# Side-chain chemistry at a nanobody interface with a NifX-family protein

A site that combines an exposed strand, nonpolar side chains and charged loops poses a mixed chemical problem: a binder has to satisfy backbone hydrogen-bonding groups and cover hydrophobic surface without burying unpaired charges. Here the site belongs to a predicted Fe-Mo cluster-binding protein of the NifX family from Neptunomonas, whose sequence below may represent a single domain. The binder is a 126-residue nanobody.

Target sequence: MKIAVTSQNRKTVTEHAGACRKFWIFTVKDNQILTTQLLELPKEQSFRESDPHAEHPLDDIDVLITAGMGRGLPQRLKKKGIQALLTDISDPVEAVNQMLQVS

Starting nanobody: EVQLVESGGGLVQAGDSLRLSCTASGRIISINAMAWFRQAPGKEREFVSVILWVGGRTDYADSVRGRFSISADSAKNTVYLQMNSLKPEDTAVYYCAVILSLRRPKFSSENDYDHWGQGTQVTVSS

In silico complex, binder last:
């Protein structure tokens, strides 16, 4: 499972997922984070600026975690099989770990 | 503007099975978890089961573990509760509840849920 977390400042989960260009990408197996990688999009490939019908660098993720997004982005992601999840958790690793646990 | 509608309640005999469903509708940006609670006459509302929307992990109250099964259809924003081997003590109004955002909830605490359905009555006769 691949999880993207919006993190424009590279430190916290950030708002404005449509304008965001920096994402922490987590690969998860057996409820454990295997890898963590920073992905930086070109300006024209943010969700706001990119063509929703074209290939996108984030097309292979399963989940997007963010502190905020506009109404259009969840539907765009759903069409690509990507689940969107809003959070008030500020630490990207903690947000991923909380998503993986019931308690 | 988020609405939860439960269905599938009814009158059954001890040992029977029953399947509840709950559909979330309205202005929904994300779902973290959906859960079932129940309230028997004269008692406080108690946790029954929860399913995490991403990954599908589940948990159950001890009184229903092994008899009840929670599942979800995320495409339809719908959660189900399959109730097997029903007992008279399972008689209650069953409520659906949702947590919309990822945060650190106590899933068994009703105070952590954002929206609630109106409930569906389940009656198990001996």
């Amino acid at each position: 499972m691949k999880i993207a977390v919006t993190s424009q400042n590279r430190k916290t989960v950030t708002e404005h997922a449509g304008a965001c260009r920096k994402f922490w990408i987590f690969t998860v197996k057996d409820n454990q984070i295997l890898t963590t990688q920073l992905l930086e999009l070109p300006k024209e490939q943010s969700f706001r600026e990119s063509d929703p019908h074209a290939e996108h660098p984030l097309d292979d993720i399963d989940v997007l975690i963010t502190a905020g997004m506009g109404r259009g982005l969840p539907q765009r992601l759903k069409k690509k099989g990507i689940q969107a999840l809003l959070t008030d958790i500020s630490d990207p690793v903690e947000a991923v770990n909380q998503m993986l646990q019931v308690s | 503007e988020v609405q939860l509608v439960e269905s599938g309640g009814g009158l059954v005999q001890a040992g029977d099975s029953l399947r509840l469903s709950c559909t979330a509708s309205g202005r929904i940006i994300s779902i973290n978890a959906m859960a079932w609670f129940r309230q028997a006459p004269g008692k406080e509302r108690e946790f029954v089961s929860v399913i995490l929307w991403v990954g599908g992990r589940t948990d159950y109250a001890d009184s229903v573990r092994g008899r009840f099964s929670i599942s979800a259809d995320s495409a339809k924003n719908t959660v189900y509760l399959q109730m097997n081997s029903l007992k008279p003590e399972d008689t209650a109004v069953y409520y659906c509840a949702v947590i919309l955002s990822l945060r650190r909830p106590k899933f068994s605490s009703e105070n952590d849920y954002d929206h609630w359905g109106q409930g569906t009555q389940v009656t198990v006769s001996s």

All structures and changes in binding come from computation, not from measurement. Numbering is sequential along each chain and follows no antibody scheme.

In the starting model, binder loop CDR1 lies against target M69, L85 and L86. CDR2 meets a patch that includes target V63, Q83 and M99, while CDR3 reaches from target L86 to the helix bearing A95 and Q98. Each variant is built on and compared with the reference, meaning the best design up to that point.

## The CDR2 and CDR3 contacts

R104Y replaces a CDR3 arginine that rests against target I89 and Q98 and forms a salt bridge with target E94. With this substitution, predicted binding stays about where it was, and the starting design remains the reference. The tyrosine touches the same residues and hydrogen-bonds to E94, which may compensate for the lost charge pair.

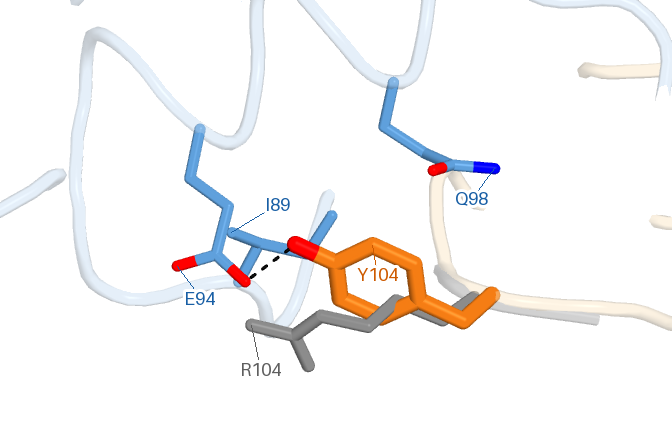
Binder R104Y is shown with the old side chain in gray, the new one in orange, and target I89, E94 and Q98 in blue. Each close-up shows one of several predicted models, with close polar atoms joined by dashes; some don't hold up in repeat predictions, and the text doesn't count them.

W53E puts an acid in place of a CDR2 tryptophan that only grazes target Q83. The variant is expected to bind far less avidly than the reference and is set aside. No reliable bound arrangement emerges, so contacts cannot explain the loss. One possibility is that a carboxylate is costly to desolvate so close to the target strand.

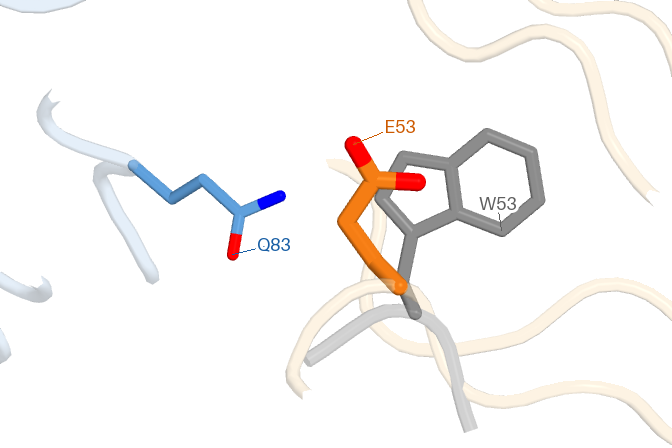
Binder W53E is shown beside target Q83.

S101T adds a methyl group to a CDR3 serine that lies against target L86. The modelled interaction gains a great deal of strength, and this variant becomes the reference. The threonine still contacts L86 and acquires no new partner. Its small, branched side chain may fit the leucine more closely or favor an extended backbone in this part of the loop.

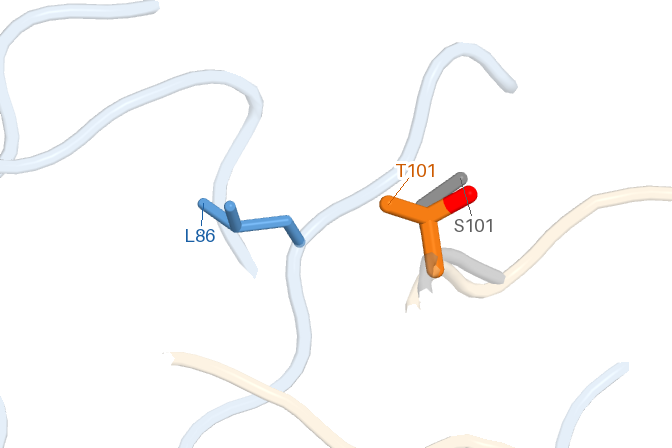
Binder S101T is shown with target L86.

R57I exchanges a CDR2 arginine that hydrogen-bonds to target N31 and lies against both N31 and target V102. Predicted binding gets worse, so the arginine stays. The isoleucine touches target L100 and V102 but loses N31, suggesting that nonpolar contact does not make up for the reach and hydrogen bonding of arginine.

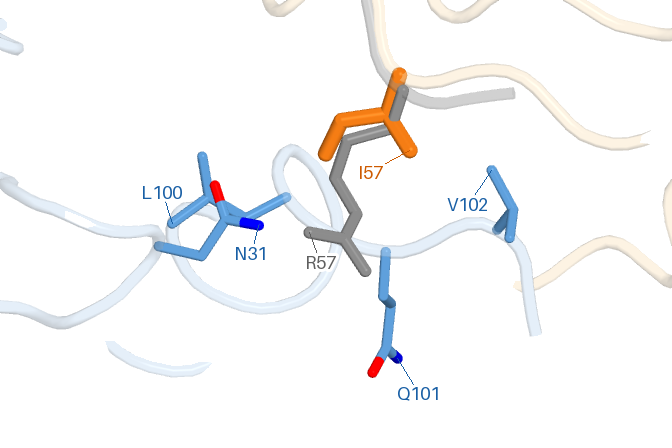
Binder R57I is shown with target N31, L100, Q101 and V102.

P105V replaces a CDR3 proline in marginal contact with target Q98. The variant is predicted to bind more avidly than the reference and takes its place. The valine has no persistent target contact, and binder V54, D59 and R104 lose their packing against target V63, V102 and E94, respectively. The contacts therefore do not explain the gain, which might reflect a change in loop geometry.

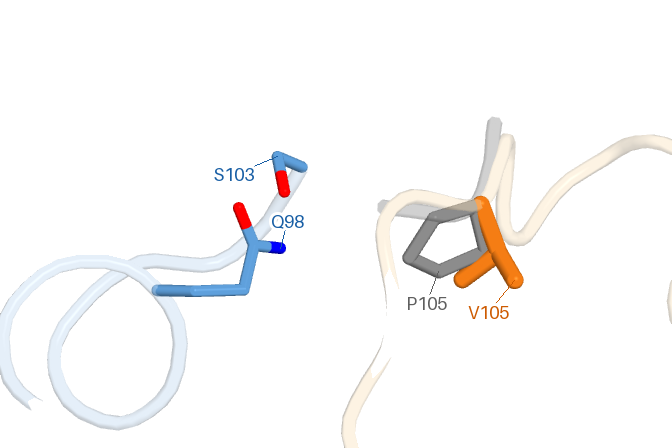
Binder P105V is shown with target Q98 and S103.

## CDR1 and the margins of the interface

I29L and R104P are introduced together. In the reference, binder I29 touches target M69 and L86, and binder R104 forms its salt bridge with target E94. The computed interaction gains strength, and both substitutions are carried forward. The leucine keeps L86 and trades M69 for target R71 and P74, while the proline gives up the salt bridge and sits against target I89. A better fit in CDR1 or a stiffer CDR3 could be responsible, but their contributions cannot be separated.

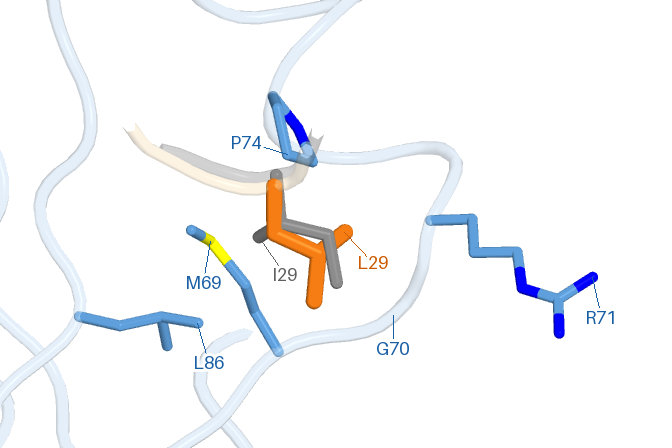
Binder I29L is shown with target M69, G70, R71, P74 and L86.

K106R alters a CDR3 lysine that has no lasting contact with the target. Predicted binding is essentially unchanged, and the reference keeps its lysine. The arginine finds no stable partner either, as would be expected for an exchange of positive residues facing solvent.

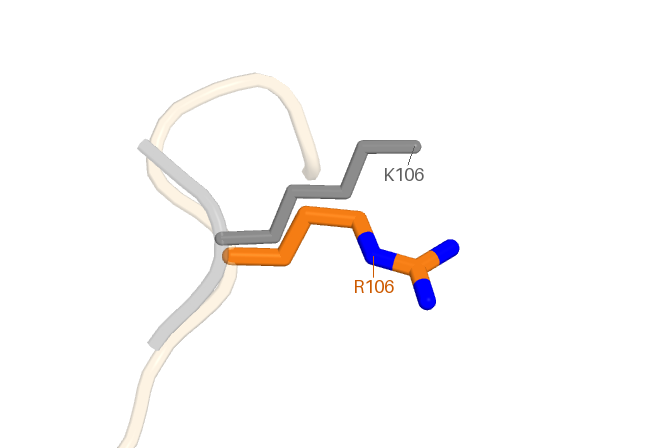
Binder K106R is shown with no target residue near enough to draw.

The next variant combines W53M with K106R. Binder W53 now makes a backbone hydrogen bond with target Q83, whereas binder K106 remains unengaged. The variant is expected to bind about as well as the reference and is not adopted. The methionine preserves the hydrogen bond, and the arginine again has no steady partner. Elsewhere, binder P104 gains contact with target Q98 and binder L52 loses target Q101. Since methionine is tolerated and glutamate is not, position 53 appears to need nonpolar character more than an aromatic ring.

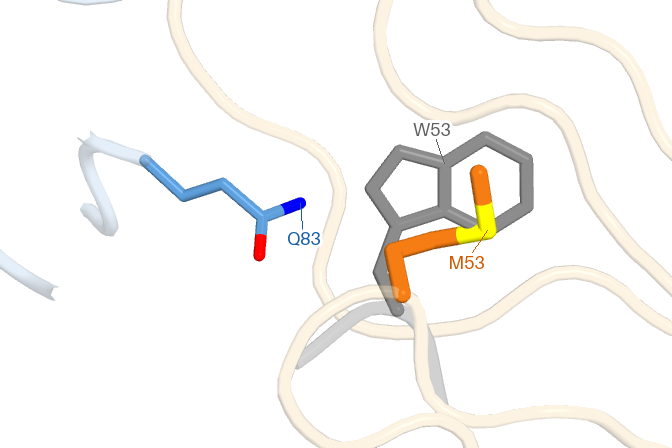
Binder W53M is shown beside target Q83.

S30F and P104R change both CDR1 and CDR3. Binder S30 lies against target L85 and L86 and hydrogen-bonds to the L86 backbone, while binder P104 touches target I89. The predicted interaction loses much of its strength, and neither substitution is kept.

The phenylalanine spreads over target M69, A84, L85 and L86 but lacks the hydrogen bond. Binder R27 and L29 both lose their packing against target R71, and L29 also leaves L86. In CDR3, the arginine restores the salt bridge to target E94, and binder R103 gains a backbone hydrogen bond with target Q98. A bulky ring displacing CDR1 is a plausible cause, although removing the proline may contribute.

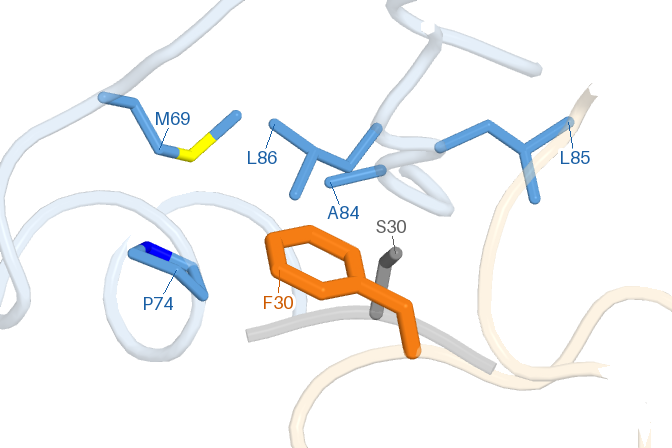
Binder S30F is shown with target M69, P74, A84, L85 and L86.

## The strand–helix pocket and its surroundings

L102G removes a CDR3 side chain nestled among target I65, T87, A95, Q98 and M99. This leucine also pairs its backbone with that of target L86 and makes a backbone hydrogen bond with T87. Predicted binding gets much worse, and the leucine is retained. The glycine only brushes L86, and the nanobody shifts on the target. Binder R27 and S30 lose their packing against target R71 and L86, respectively, and binder W53 loses its bond to target Q83. An empty pocket and a more flexible backbone probably combine to unseat the loop.

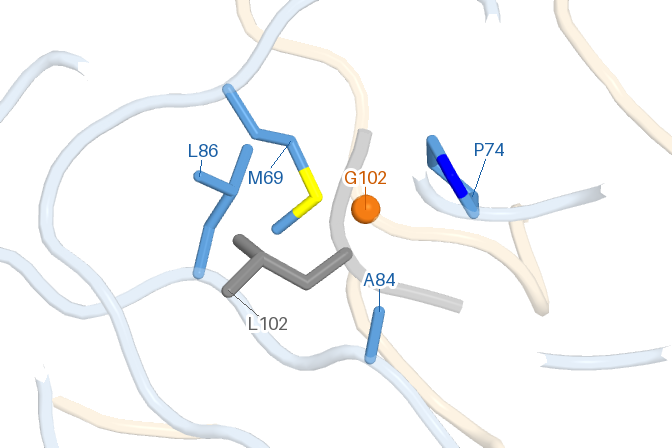
Binder L102G is shown with the old binder laid onto the new pose, near target M69, P74, A84 and L86.

S109D introduces a negative charge at a CDR3 serine with no consistent target contact. The variant is predicted to bind about as well as the reference, which is unchanged. The aspartate also stays unengaged, so its charge presumably remains solvated.

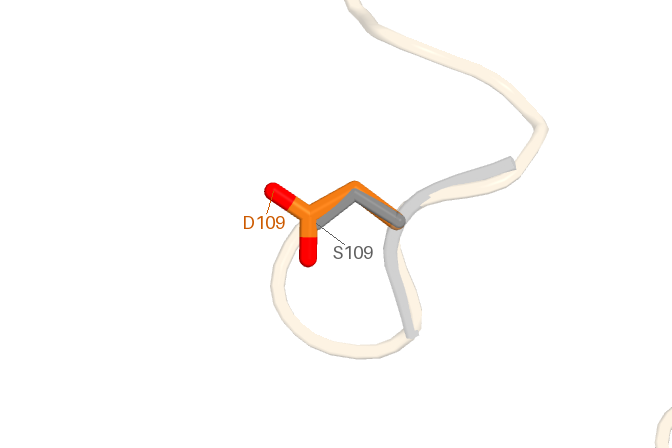
Binder S109D is shown with no target residue close enough to include.

V54T is paired with R103Y. Binder V54 rests on target Q83, L85 and M99, and binder R103 only skims target D88, I89 and Q98. The modelled interaction loses a great deal of strength, and the pair is discarded. The variant cannot be placed on the target with confidence. Threonine resembles valine in shape but may bury a hydroxyl in a largely nonpolar patch; the tyrosine could also disturb CDR3.

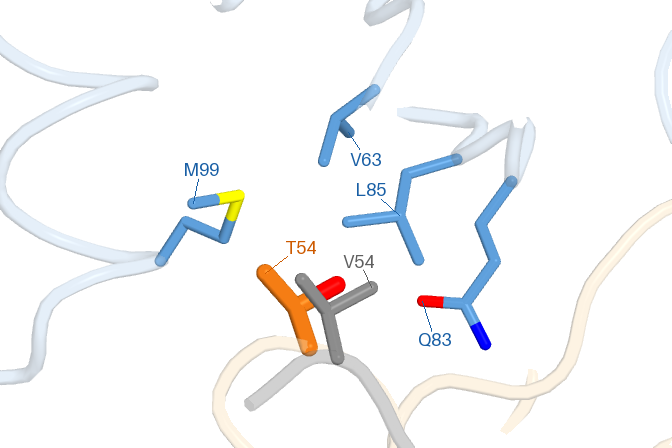
Binder V54T is shown with the variant laid onto the earlier design's pose, beside target V63, Q83, L85 and M99.

L102I moves the branch point of the side chain that sits among target I65, T87, A95, Q98 and M99. Here predicted binding gets worse, and the reference stands. The isoleucine keeps the backbone hydrogen bonds with target L86 and T87, but it gives up packing against T87 and A95 and picks up target L85. Binder V54 gains target V63, while binder W53 loses its bond to target Q83. The pocket appears to select for shape as well as hydrophobicity.

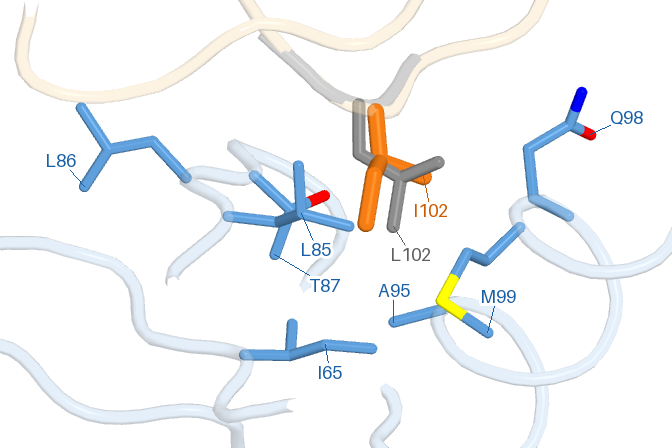
Binder L102I is shown with target I65, L85, L86, T87, A95, Q98 and M99.

R27Q neutralizes a CDR1 arginine that lies against target R71 despite their like charges. The variant is expected to bind about as avidly as the reference and is not carried forward. The glutamine still touches R71. Binder L52 moves from target Q101 to target V102, and binder F107 also loses Q101. The repulsion between the arginines may cost little, perhaps because water screens it.

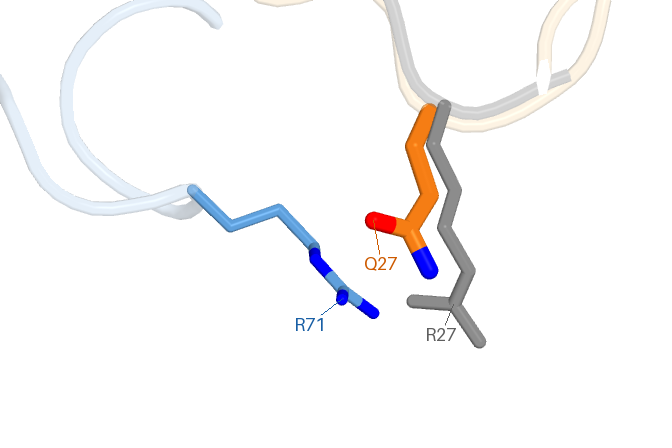
Binder R27Q is shown beside target R71.

V54R and P104W enlarge the binder valine that contacts target Q83, L85 and M99 and the binder proline that contacts target I89. The computed interaction loses much of its strength, so neither is adopted. There is no dependable model of this complex. As with threonine, a polar group at position 54 may suit the patch poorly, but crowding by either large side chain is also possible.

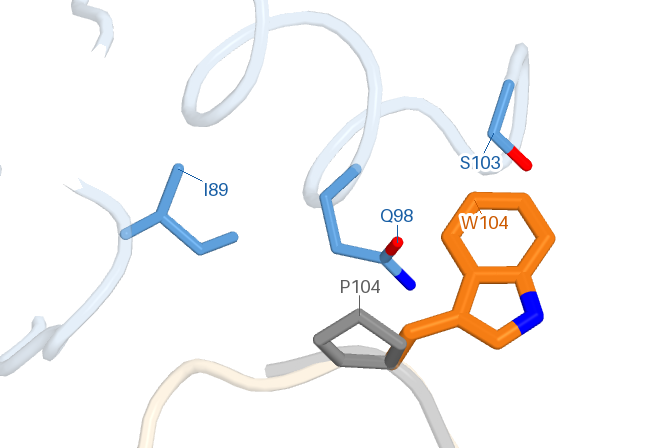
Binder P104W is shown with the variant laid onto the earlier design's pose, beside target I89, Q98 and S103.

L102S puts a small polar residue in place of the binder leucine between target I65 and the helix bearing A95, Q98 and M99. Predicted binding gets worse, and the leucine again stays. The serine contacts target L85 and T87, keeps the backbone hydrogen bonds and adds backbone pairing with target D88. Binder T101 also hydrogen-bonds to D88, and binder R103 leans against it. Binder R57 gains a bond to target N31, while binder V54 loses target L85.

The added polar contacts apparently cannot replace a filled pocket. Serine and isoleucine both preserve the backbone pairing, which may explain why they cost less than glycine.

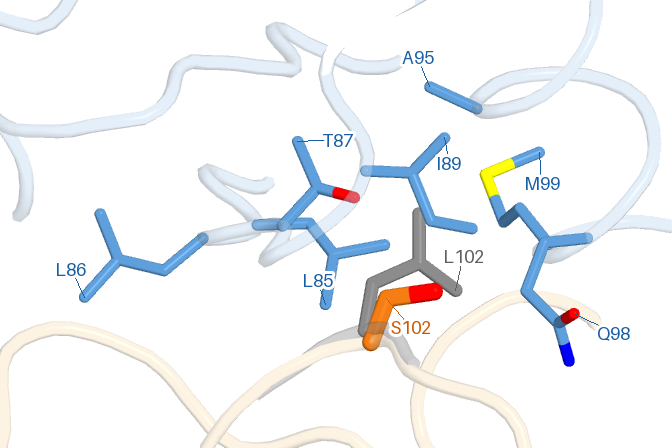
Binder L102S is shown with target L85, L86, T87, I89, A95, Q98 and M99.

## CDR1 and CDR3 around the target strand

L29W and F107L replace the binder leucine that touches target R71, P74 and L86 and the binder phenylalanine that touches target Q101. The variant is predicted to bind less avidly than the reference and is set aside. The tryptophan keeps the old partners, adds target M69 and G70, and hydrogen-bonds to the M69 backbone. The new leucine at 107 meets target V102 and S103.

Elsewhere, binder N77 gains a hydrogen bond to target K78, binder P104 reaches target Q98, binder L52 trades target Q101 for V102, and binder R27 loses its packing against target R71. These contacts offer no clear explanation, and either substitution could be responsible. A broader footprint evidently does not ensure stronger predicted binding.

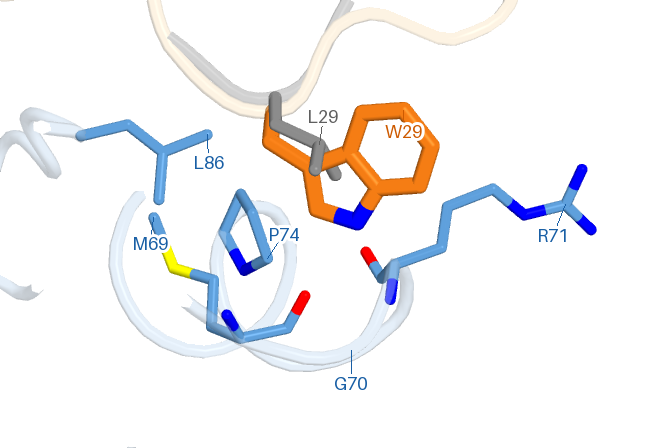
Binder L29W is shown with target M69, G70, R71, P74 and L86.

S30F and T101F replace small binder residues that both lie against target L86; the serine also touches target L85 and hydrogen-bonds to the L86 backbone. The predicted interaction loses a great deal of strength, and the reference is retained. No trustworthy binding geometry is obtained. The rings probably crowd the same stretch of strand, although neither is tested alone.

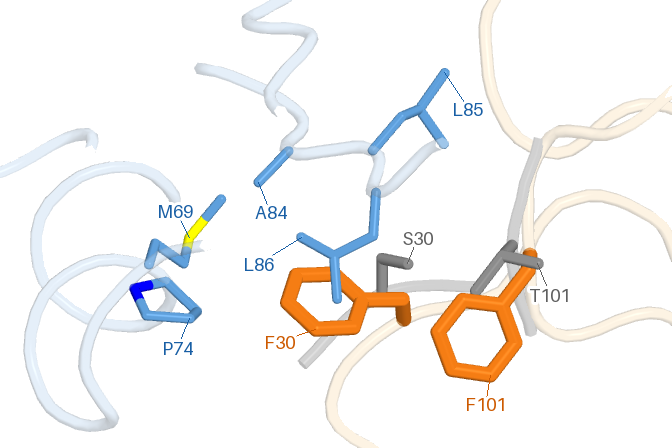
Binder S30F and T101F are shown with target M69, P74, A84, L85 and L86.

N32Q and P104S lengthen a CDR1 asparagine that just reaches target L85 and replace the CDR3 proline resting on target I89. With this pair, predicted binding gets much worse, and neither is kept. The glutamine makes only glancing contact with target L85 and Q98, as does the serine with target I89 and Q98. Binder L52 and F107 lose target Q101, and binder framework residue S74 loses its backbone hydrogen bond with target K78. Meanwhile, L52 gains target V102 and binder R57 engages target N31. A looser CDR3 or the longer amide could shift the interface, but the cause is unresolved.

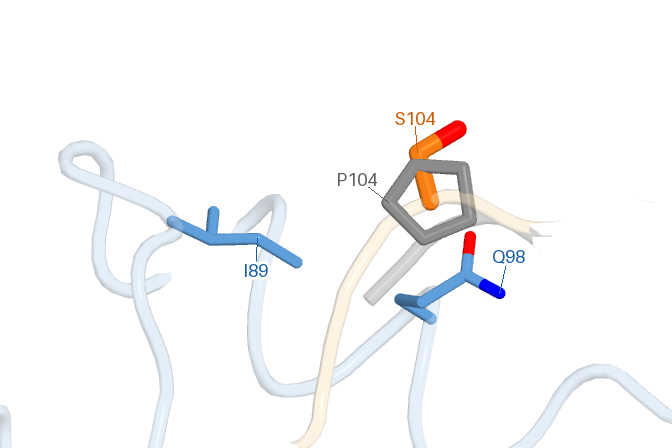
Binder P104S is shown with target I89 and Q98.

## The interface as a whole

The best design overall carries I29L, S101T, R104P and P105V. It is predicted to bind far better than the starting nanobody, and its interface is modelled with confidence.

Final nanobody: EVQLVESGGGLVQAGDSLRLSCTASGRILSINAMAWFRQAPGKEREFVSVILWVGGRTDYADSVRGRFSISADSAKNTVYLQMNSLKPEDTAVYYCAVILTLRPVKFSSENDYDHWGQGTQVTVSS

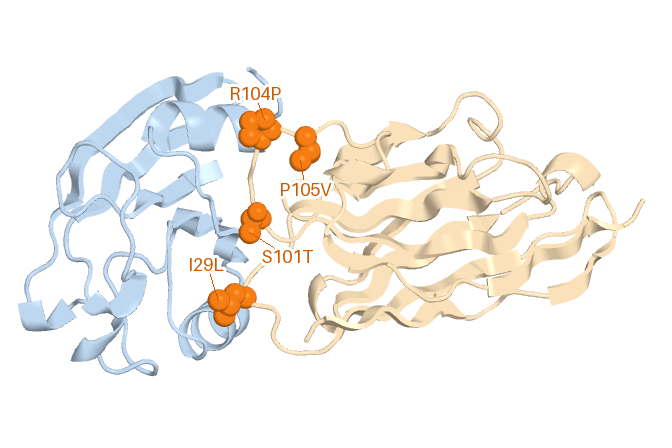
The whole final complex is shown with the target in pale blue, the binder in pale orange, and the side chains that differ from the start as orange spheres.

The predictions favor a binder that follows the target strand around L86 closely and fills the neighboring pocket. Binder position 102 does both, with leucine preferred over isoleucine, serine and especially glycine. Threonine at binder position 101 gives the largest predicted gain from a single substitution. A small hydrogen-bonding residue at binder position 30 and a compact nonpolar one at 54 also appear suitable, though that evidence comes from paired substitutions.

Around this core, the models favor a large, uncharged, hydrophobic residue at binder position 53, arginine over isoleucine at 57, valine over proline at 105, and leucine at 29 together with proline at 104. The substitutions tried at binder positions 27, 106 and 109 make little predicted difference, and a salt bridge to target E94 appears dispensable. The predictions argue against emptying or reshaping the contact made by binder L102 and against an acid at 53. With less certainty, they also disfavor polar residues at binder position 54 and aromatic bulk at 30 or 101.